Q: How does a nanobody grip a surface made mostly of loops, where greasy side chains lie among charges and exposed backbone? That is the problem at this site on the PINIT domain of human PIAS1, an E3 SUMO-protein ligase.

The target is: HLTSALHPVHPDIKLQKLPFYDLLDELIKPTSLASDNSQRFRETCFAFALTPQQVQQISSSMDISGTKCDFTVQVQLRFCLSETSCPQEDHFPPNLCVKVNTKPCSLPGYLPPTKNGVEPKRPSRPINITSLVRLSTTVPNTIVVSWTAEIGRNYSMAVYLVKQL

The starting nanobody is: ELQLVESGGGLVQAGGSLTVSCAASGFSSSYNFVGWSRQAPGKERELVAMITKDGFTFYADTVEGRFTISRDNAKNTLYLQMNSLKPEDTAMYYCVALIPGEKANDAGMEVYWGQGTQVTVSG

Predicted starting complex, target first:
């Protein structure tokens, strides 16, 4: 039983445009992750479907080099703070874990701290999840997001179809 | 371990038809794509046809409506039916599978190649 998540769209939240990508579509518009500050551990599920044209765009963008295949048309997962004052840079919630179609998504590891007393930081960046996406027009893709709630901070998630320039 | 073995290549007259097949062993349902690529002498490899896990098909413009990819999951066999063959279709035809890694690679997939089967179109 797939649970359809309620997707409260935040029309005033925007992620910074990435300079070497063209935006082709918003598969999931920026959507809030946090609903209150009383719960420490949160988990939610998102779903998106691809059109036949989008499956074709991704498929036809294959670039096979020896034993590796990359796609120039990609599905990107991005996280940011739920701030409306300016376009937001990528910013992961604390203790972020992601599964796409039940498979764990590899995220950047924490960098060692450069000074005493400073907590390790995880570099936040767009996550290319194309290899985990099911190229189907009839079965939606699922994204399960787990994170630790943070008092005074709210996070949003978006999923984009992009073309790498 | 995944092994891809092509068969069915040969010599055919222009305008003729030929089916090549690819038997997979060690193959699971974990692939995103299986399909065919070809390499003509002195040219780079060209993707010809791909089929997804769910049966969505993609074809190169150069084979526009002449080639049909299909698969028989019970036999773990992939087929390429080639009709209206032209001399420019002469190439080594390779079966190819694209499989995501167990610990998701956020940039790409692993590619597995067969040894190829030669198709030669005379005339």

A: All structures and binding outcomes here are predicted from modelled complexes, not measured. Numbering runs sequentially along each chain, and residues are the binder's unless marked as the target's. Each step is compared with the template, the best design so far.

Q: What happens with Phe58Met in CDR2, plus Gly108Ser and Met109Arg in CDR3?

A: The design scores far below the template, with no reliable pose. Phe58 had rested on target Gln56 and Ser60, Gly108 made only glancing contact, and Met109 lay against target Phe71 and Ser131. A charge beside that target ring may be costly, though the swaps are not separated.

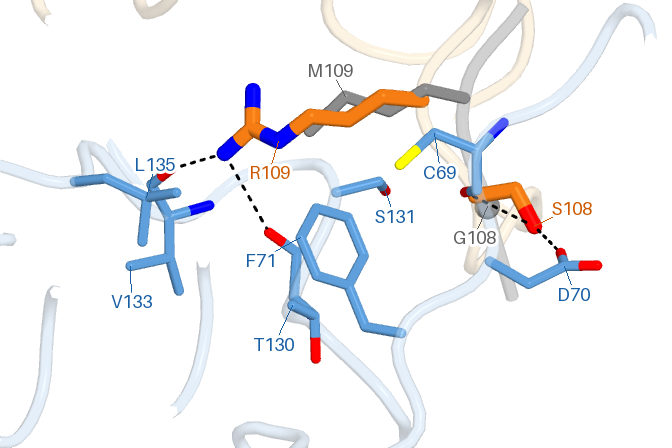
Met109Arg and Gly108Ser near target Cys69, Phe71 and Ser131, with old side chains gray, new ones orange and target residues blue. The close-ups each come from a single predicted structure, whose polar contacts are dashed; a bond that most other predictions lack is treated as absent in the text.

Q: And Ala104Ile, Asp106Gln and Met109Val, all in CDR3?

A: Binding is far less likely, by the model, and the pose is uncertain. Ala104 and Asp106 had little contact to lose, so suspicion falls on valine, perhaps too short to reach target Phe71.

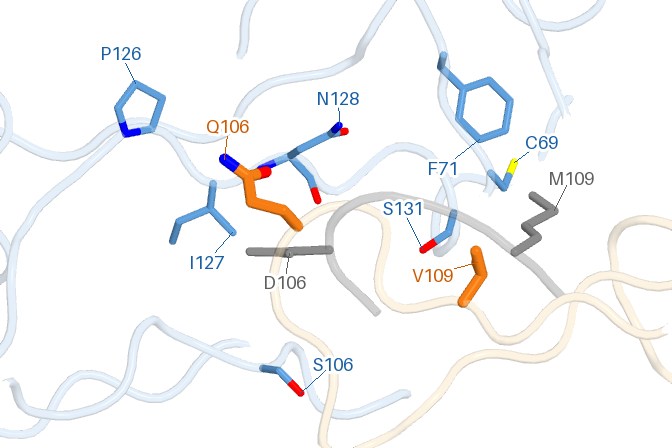
Met109Val and Asp106Gln near target Cys69, Phe71 and Ser106.

Q: What does Asp54Ile do in CDR2?

A: It is predicted to be very harmful, leaving no trustworthy pose. Asp54 formed a salt bridge with target Arg134 and touched target Ser136. Isoleucine offers these polar neighbours neither charge nor side-chain hydrogen bonds, which probably explains the loss.

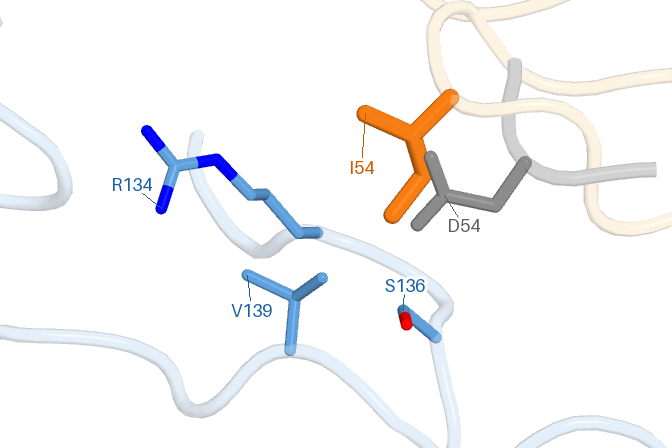
Asp54Ile near target Arg134 and Ser136.

Q: How about Val111His in CDR3?

A: It scores far below the template and cannot be placed reliably. Valine nestled among target Ile64, Thr67, Lys68 and Cys69, pairing backbones with that threonine. A larger, polar ring probably fits poorly there.

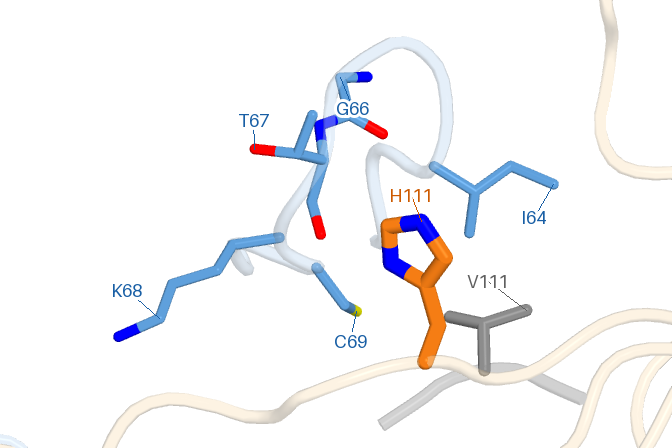
Val111His near target Ile64, Thr67 and Cys69.

Q: What of Asn32Lys in CDR1, with Leu98Tyr and Gly108Ile in CDR3?

A: The set is predicted to be very harmful, with no clear pose. Asn32 had hydrogen-bonded to the backbone of target Ser131, and Leu98 touched target Met62 and Cys69. All three replacements are larger, so crowding is plausible.

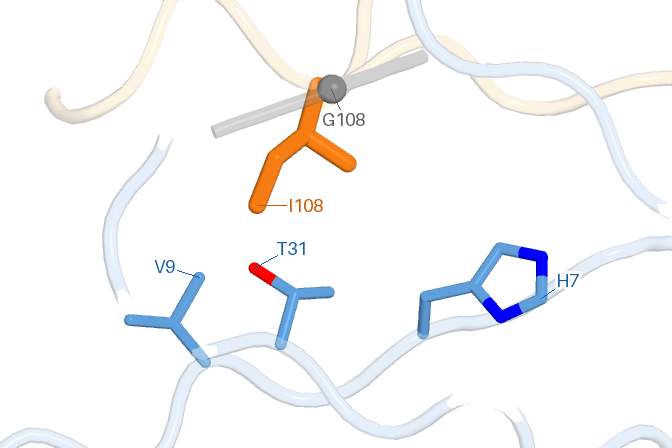
Gly108Ile near target His7, Val9 and Thr31, with the old binder laid onto the new pose.

Q: And Phe33Leu, Phe56Asn and Val111Tyr, one in each CDR?

A: By the model, this is far less likely to bind, and its placement is unresolved. Phe33 had covered target Ser59, Met62, Phe71 and Leu135, while Phe56 met target Val55 and Thr137. Losing those rings could hurt, as could bulk at 111.

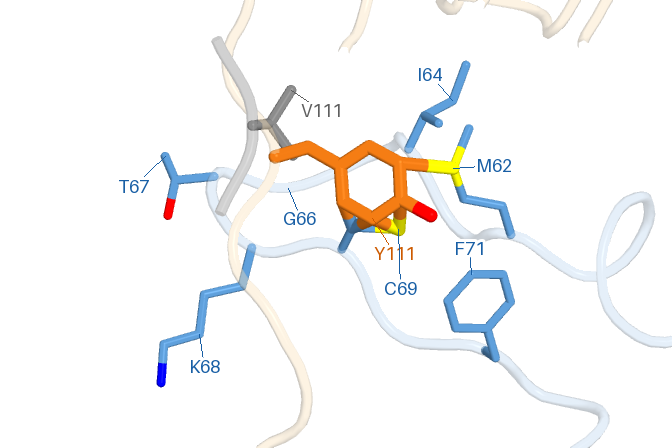
Val111Tyr near target Ile64, Thr67 and Cys69.

Q: What comes of Pro100Leu in CDR3?

A: The modelled interaction gets stronger, and this becomes the template. Proline only grazed target Ser131, whereas leucine lies against target Lys103, Ser131 and Leu132, probably burying more nonpolar surface. Val96 and Leu98 also gain contact with target Ile64, although framework Trp113 loses a hydrogen bond to target Gly66.

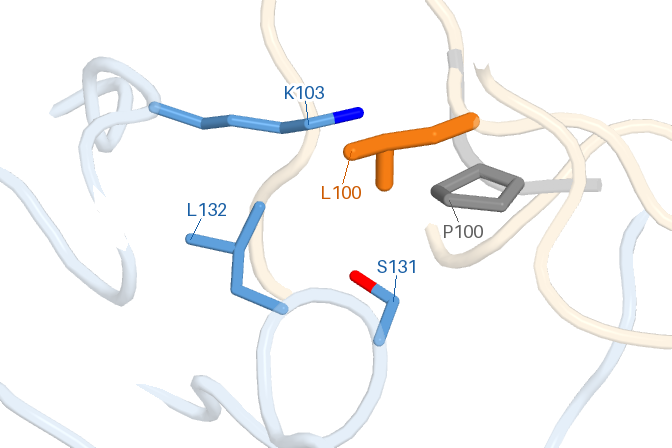
Pro100Leu near target Lys103, Ser131 and Leu132.

Q: How does Met109Ser fare?

A: It scores below the template. Methionine paired backbones with target Cys69 and leaned on target Phe71; serine merely brushes the area, and the pose shifts. This lone swap suggests that a long nonpolar side chain helps seat CDR3.

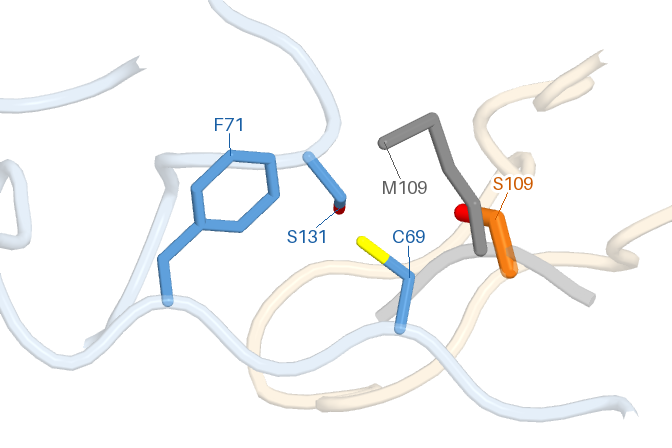
Met109Ser near target Cys69, Phe71 and Ser131.

Q: What about Phe33Tyr and Phe56Tyr, with Ala107Asn in CDR3?

A: Together they are predicted to be very helpful, and all enter the template. Tyr33 keeps the old contacts, and Tyr56 adds target Leu135. Where alanine skimmed target Lys68, Asn107 meets target Cys105, Ser106 and Leu132. Its amide hydrogen-bonds to the backbones of target Ser106 and Asn128, and its own backbone bonds to target Ser131. An amide suits exposed backbone, but the credit belongs to the set.

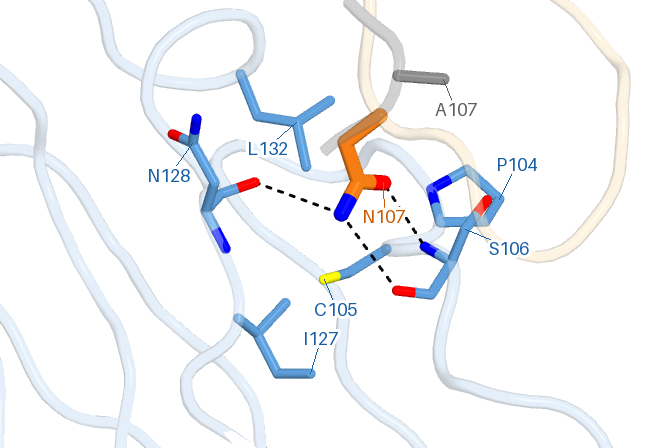
Ala107Asn near target Cys105, Ser106 and Asn128, with the old binder laid onto the new pose.

Q: And Tyr56Leu, Asn107Leu and Met109Lys?

A: They score far below the template, without a dependable pose. Position 56 loses its ring, Leu107 cannot make the amide's hydrogen bonds, and lysine brings charge where methionine met target Phe71. Any of these could contribute.

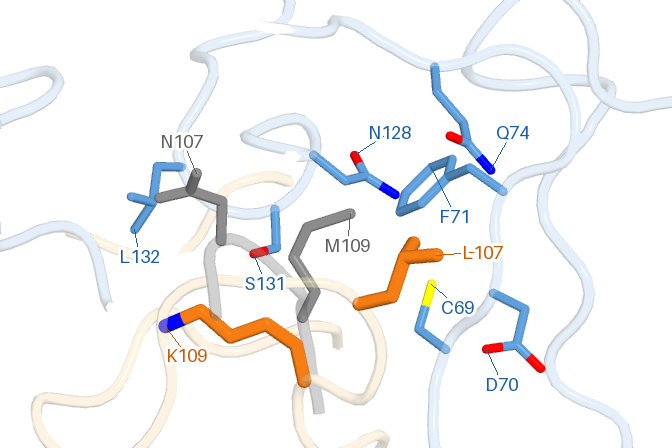
Asn107Leu and Met109Lys near target Phe71, Asn128 and Ser131, with the old binder laid onto the new pose.

Q: What follows from Lys53Trp, Asp54Glu and Phe58Tyr in CDR2?

A: The modelled interaction gets much weaker. Tyr58 trades target Met62 for target Ser60, Leu98 also loses that methionine, and Asn32 and Leu100 leave target Ser131. Yet Glu54 forms a salt bridge with target Arg134, and Trp53 removes a like charge near target Lys103, so the contacts explain the drop only partly.

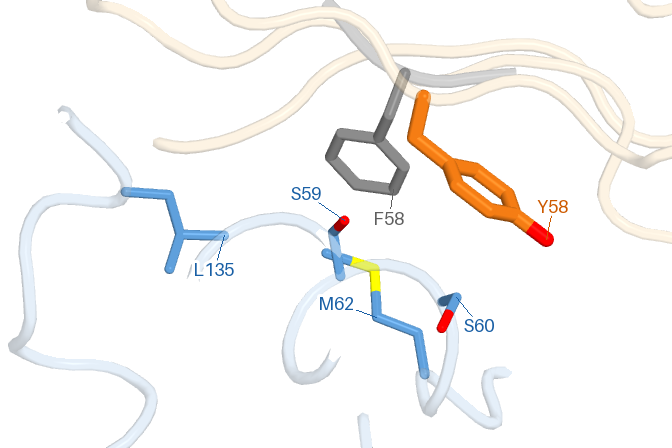
Phe58Tyr near target Ser59, Ser60 and Met62.

Q: How about Asn105Ser in CDR3?

A: It is predicted to be harmless but no help, so the template stays. Either residue only grazes target Ser106. Elsewhere, Glu110 gains a salt bridge with target Lys68, while Asn32 loses a hydrogen bond to target Lys103.

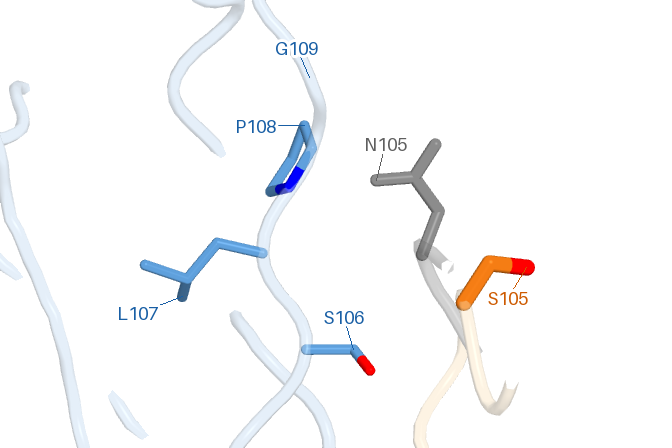
Asn105Ser near target Ser106 and Leu107.

Q: And Ser29Asp in CDR1, with Tyr33Phe and Asn105Val?

A: This scores about level with the template and is not kept. Asp29 and Val105 hardly reach the target. Phe33 covers target Met62, Phe71 and Leu135 as tyrosine does, suggesting that the ring matters more than its hydroxyl.

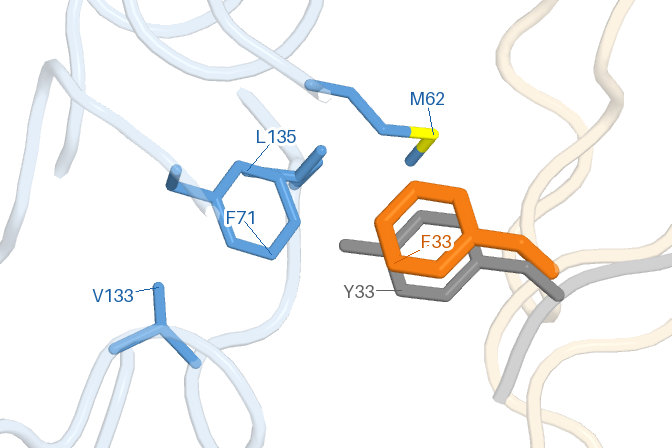
Tyr33Phe near target Met62, Phe71 and Leu135.

Q: What happens with Tyr31Asp in CDR1, Lys53Pro and Asp106Ser?

A: The design scores slightly above the template and replaces it. Position 31 has no steady contact either way. Pro53 removes the positive charge near target Lys103, possibly easing repulsion. Binder position 106 exchanges a salt bridge with target Lys68 for a hydrogen bond from its backbone to target Ser106. Asn32 loses its hydrogen bonds, which may limit the gain.

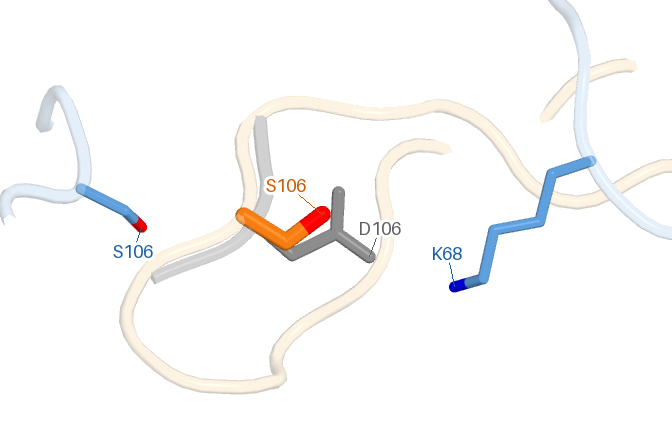
Asp106Ser near target Lys68 and Ser106.

Q: What do Tyr56Phe, Ser106Thr and Val111Pro do?

A: Binding is about as likely, by the model, and the template stands. Phe56 keeps its packing but loses a hydrogen bond to target Ser59, and Thr106 retains serine's backbone bond. Pro111, lacking an amide hydrogen, no longer pairs with target Thr67 but still touches it and target Lys68. Its compactness may be why it is tolerated.

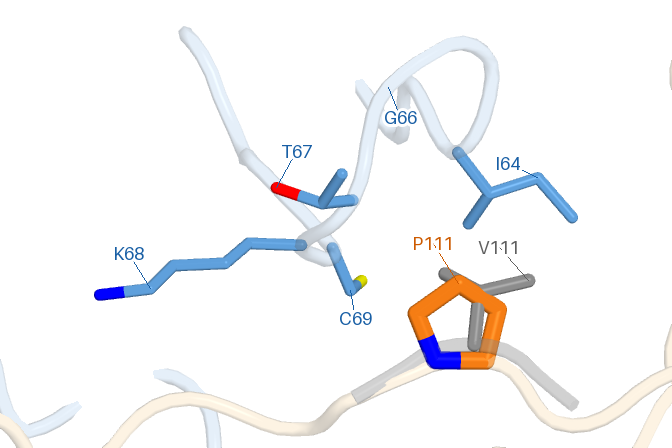
Val111Pro near target Ile64, Thr67 and Lys68.

Q: And Phe58Lys, Asn105Met and Ser106Leu?

A: This step is predicted to be harmful. Met105 moves from target Pro108 to target Lys68, and Leu106 gains packing but loses the backbone bond. Both Lys58 and Leu98 lose target Met62, so poorer cover of that greasy residue may contribute, although Met50 now reaches it.

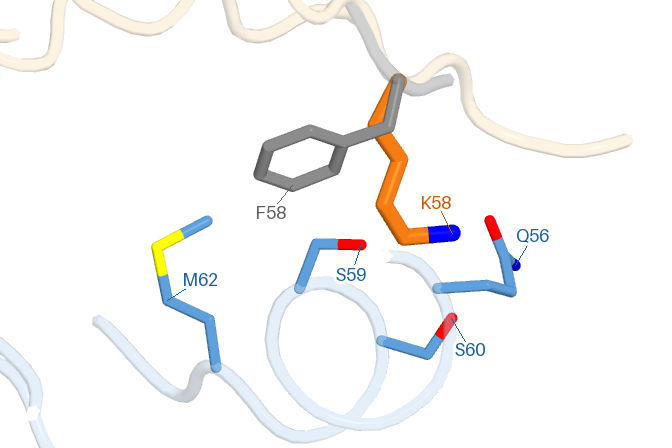
Phe58Lys near target Ser59, Ser60 and Met62.

Q: How about Asp54Gln and Tyr56Val, with Glu110Tyr in CDR3?

A: The modelled interaction gets weaker. Gln54 bonds to the backbone of target Leu135 but gives up the salt bridge, Val56 scarcely reaches target Val55, and Asn107 loses its bond to target Asn128. New packing of Tyr110 against target Lys68 apparently does not compensate.

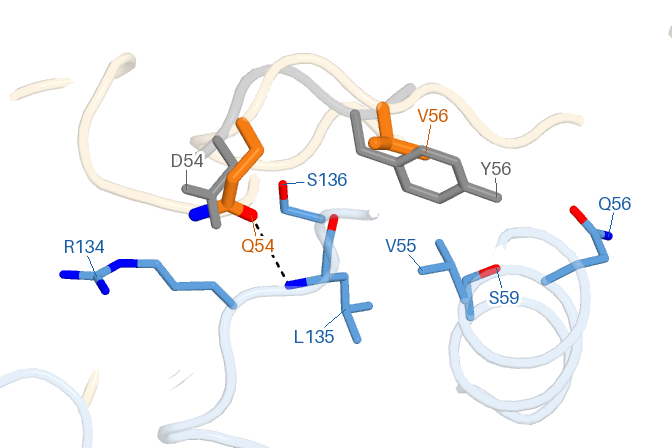
Asp54Gln and Tyr56Val near target Val55, Ser59 and Arg134.

Q: Which design comes out on top?

A: The template carrying Tyr31Asp, Phe33Tyr, Lys53Pro, Phe56Tyr, Pro100Leu, Asp106Ser and Ala107Asn. It scores far above the start, with a confidently predicted interface.

Its sequence is: ELQLVESGGGLVQAGGSLTVSCAASGFSSSDNYVGWSRQAPGKERELVAMITPDGYTFYADTVEGRFTISRDNAKNTLYLQMNSLKPEDTAMYYCVALILGEKANSNGMEVYWGQGTQVTVSG

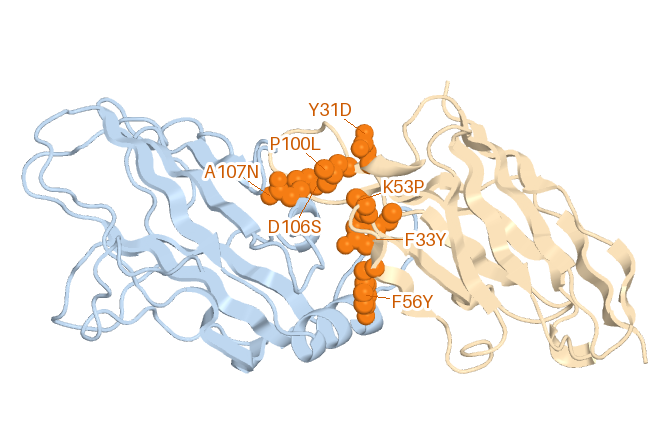
The whole final complex, with the target pale blue, the binder pale orange and side chains that differ from the start as orange spheres.

Q: So what does this target want from a binder?

A: The predictions favor nonpolar cover over target Met62, Ile64, Cys69 and Phe71, supplied by a ring at 33, Phe58, Leu98, the long Met109 and a compact residue at 111. Around that core they favor Leu100 against target Leu132, a ring at 56 beside target Val55, Asp54 facing target Arg134, and Asn107 bonding to exposed target backbone. Single swaps support the choices at 54, 100, 109 and 111; the rest are inferred from grouped swaps and contacts.

The hydroxyls at 33 and 56 look optional, and position 105 accepts serine or valine. The predictions argue against a greasy residue at 54, a short or charged one at 109, an aromatic ring at 111 and, more tentatively, losing the ring at 56 or replacing Phe58.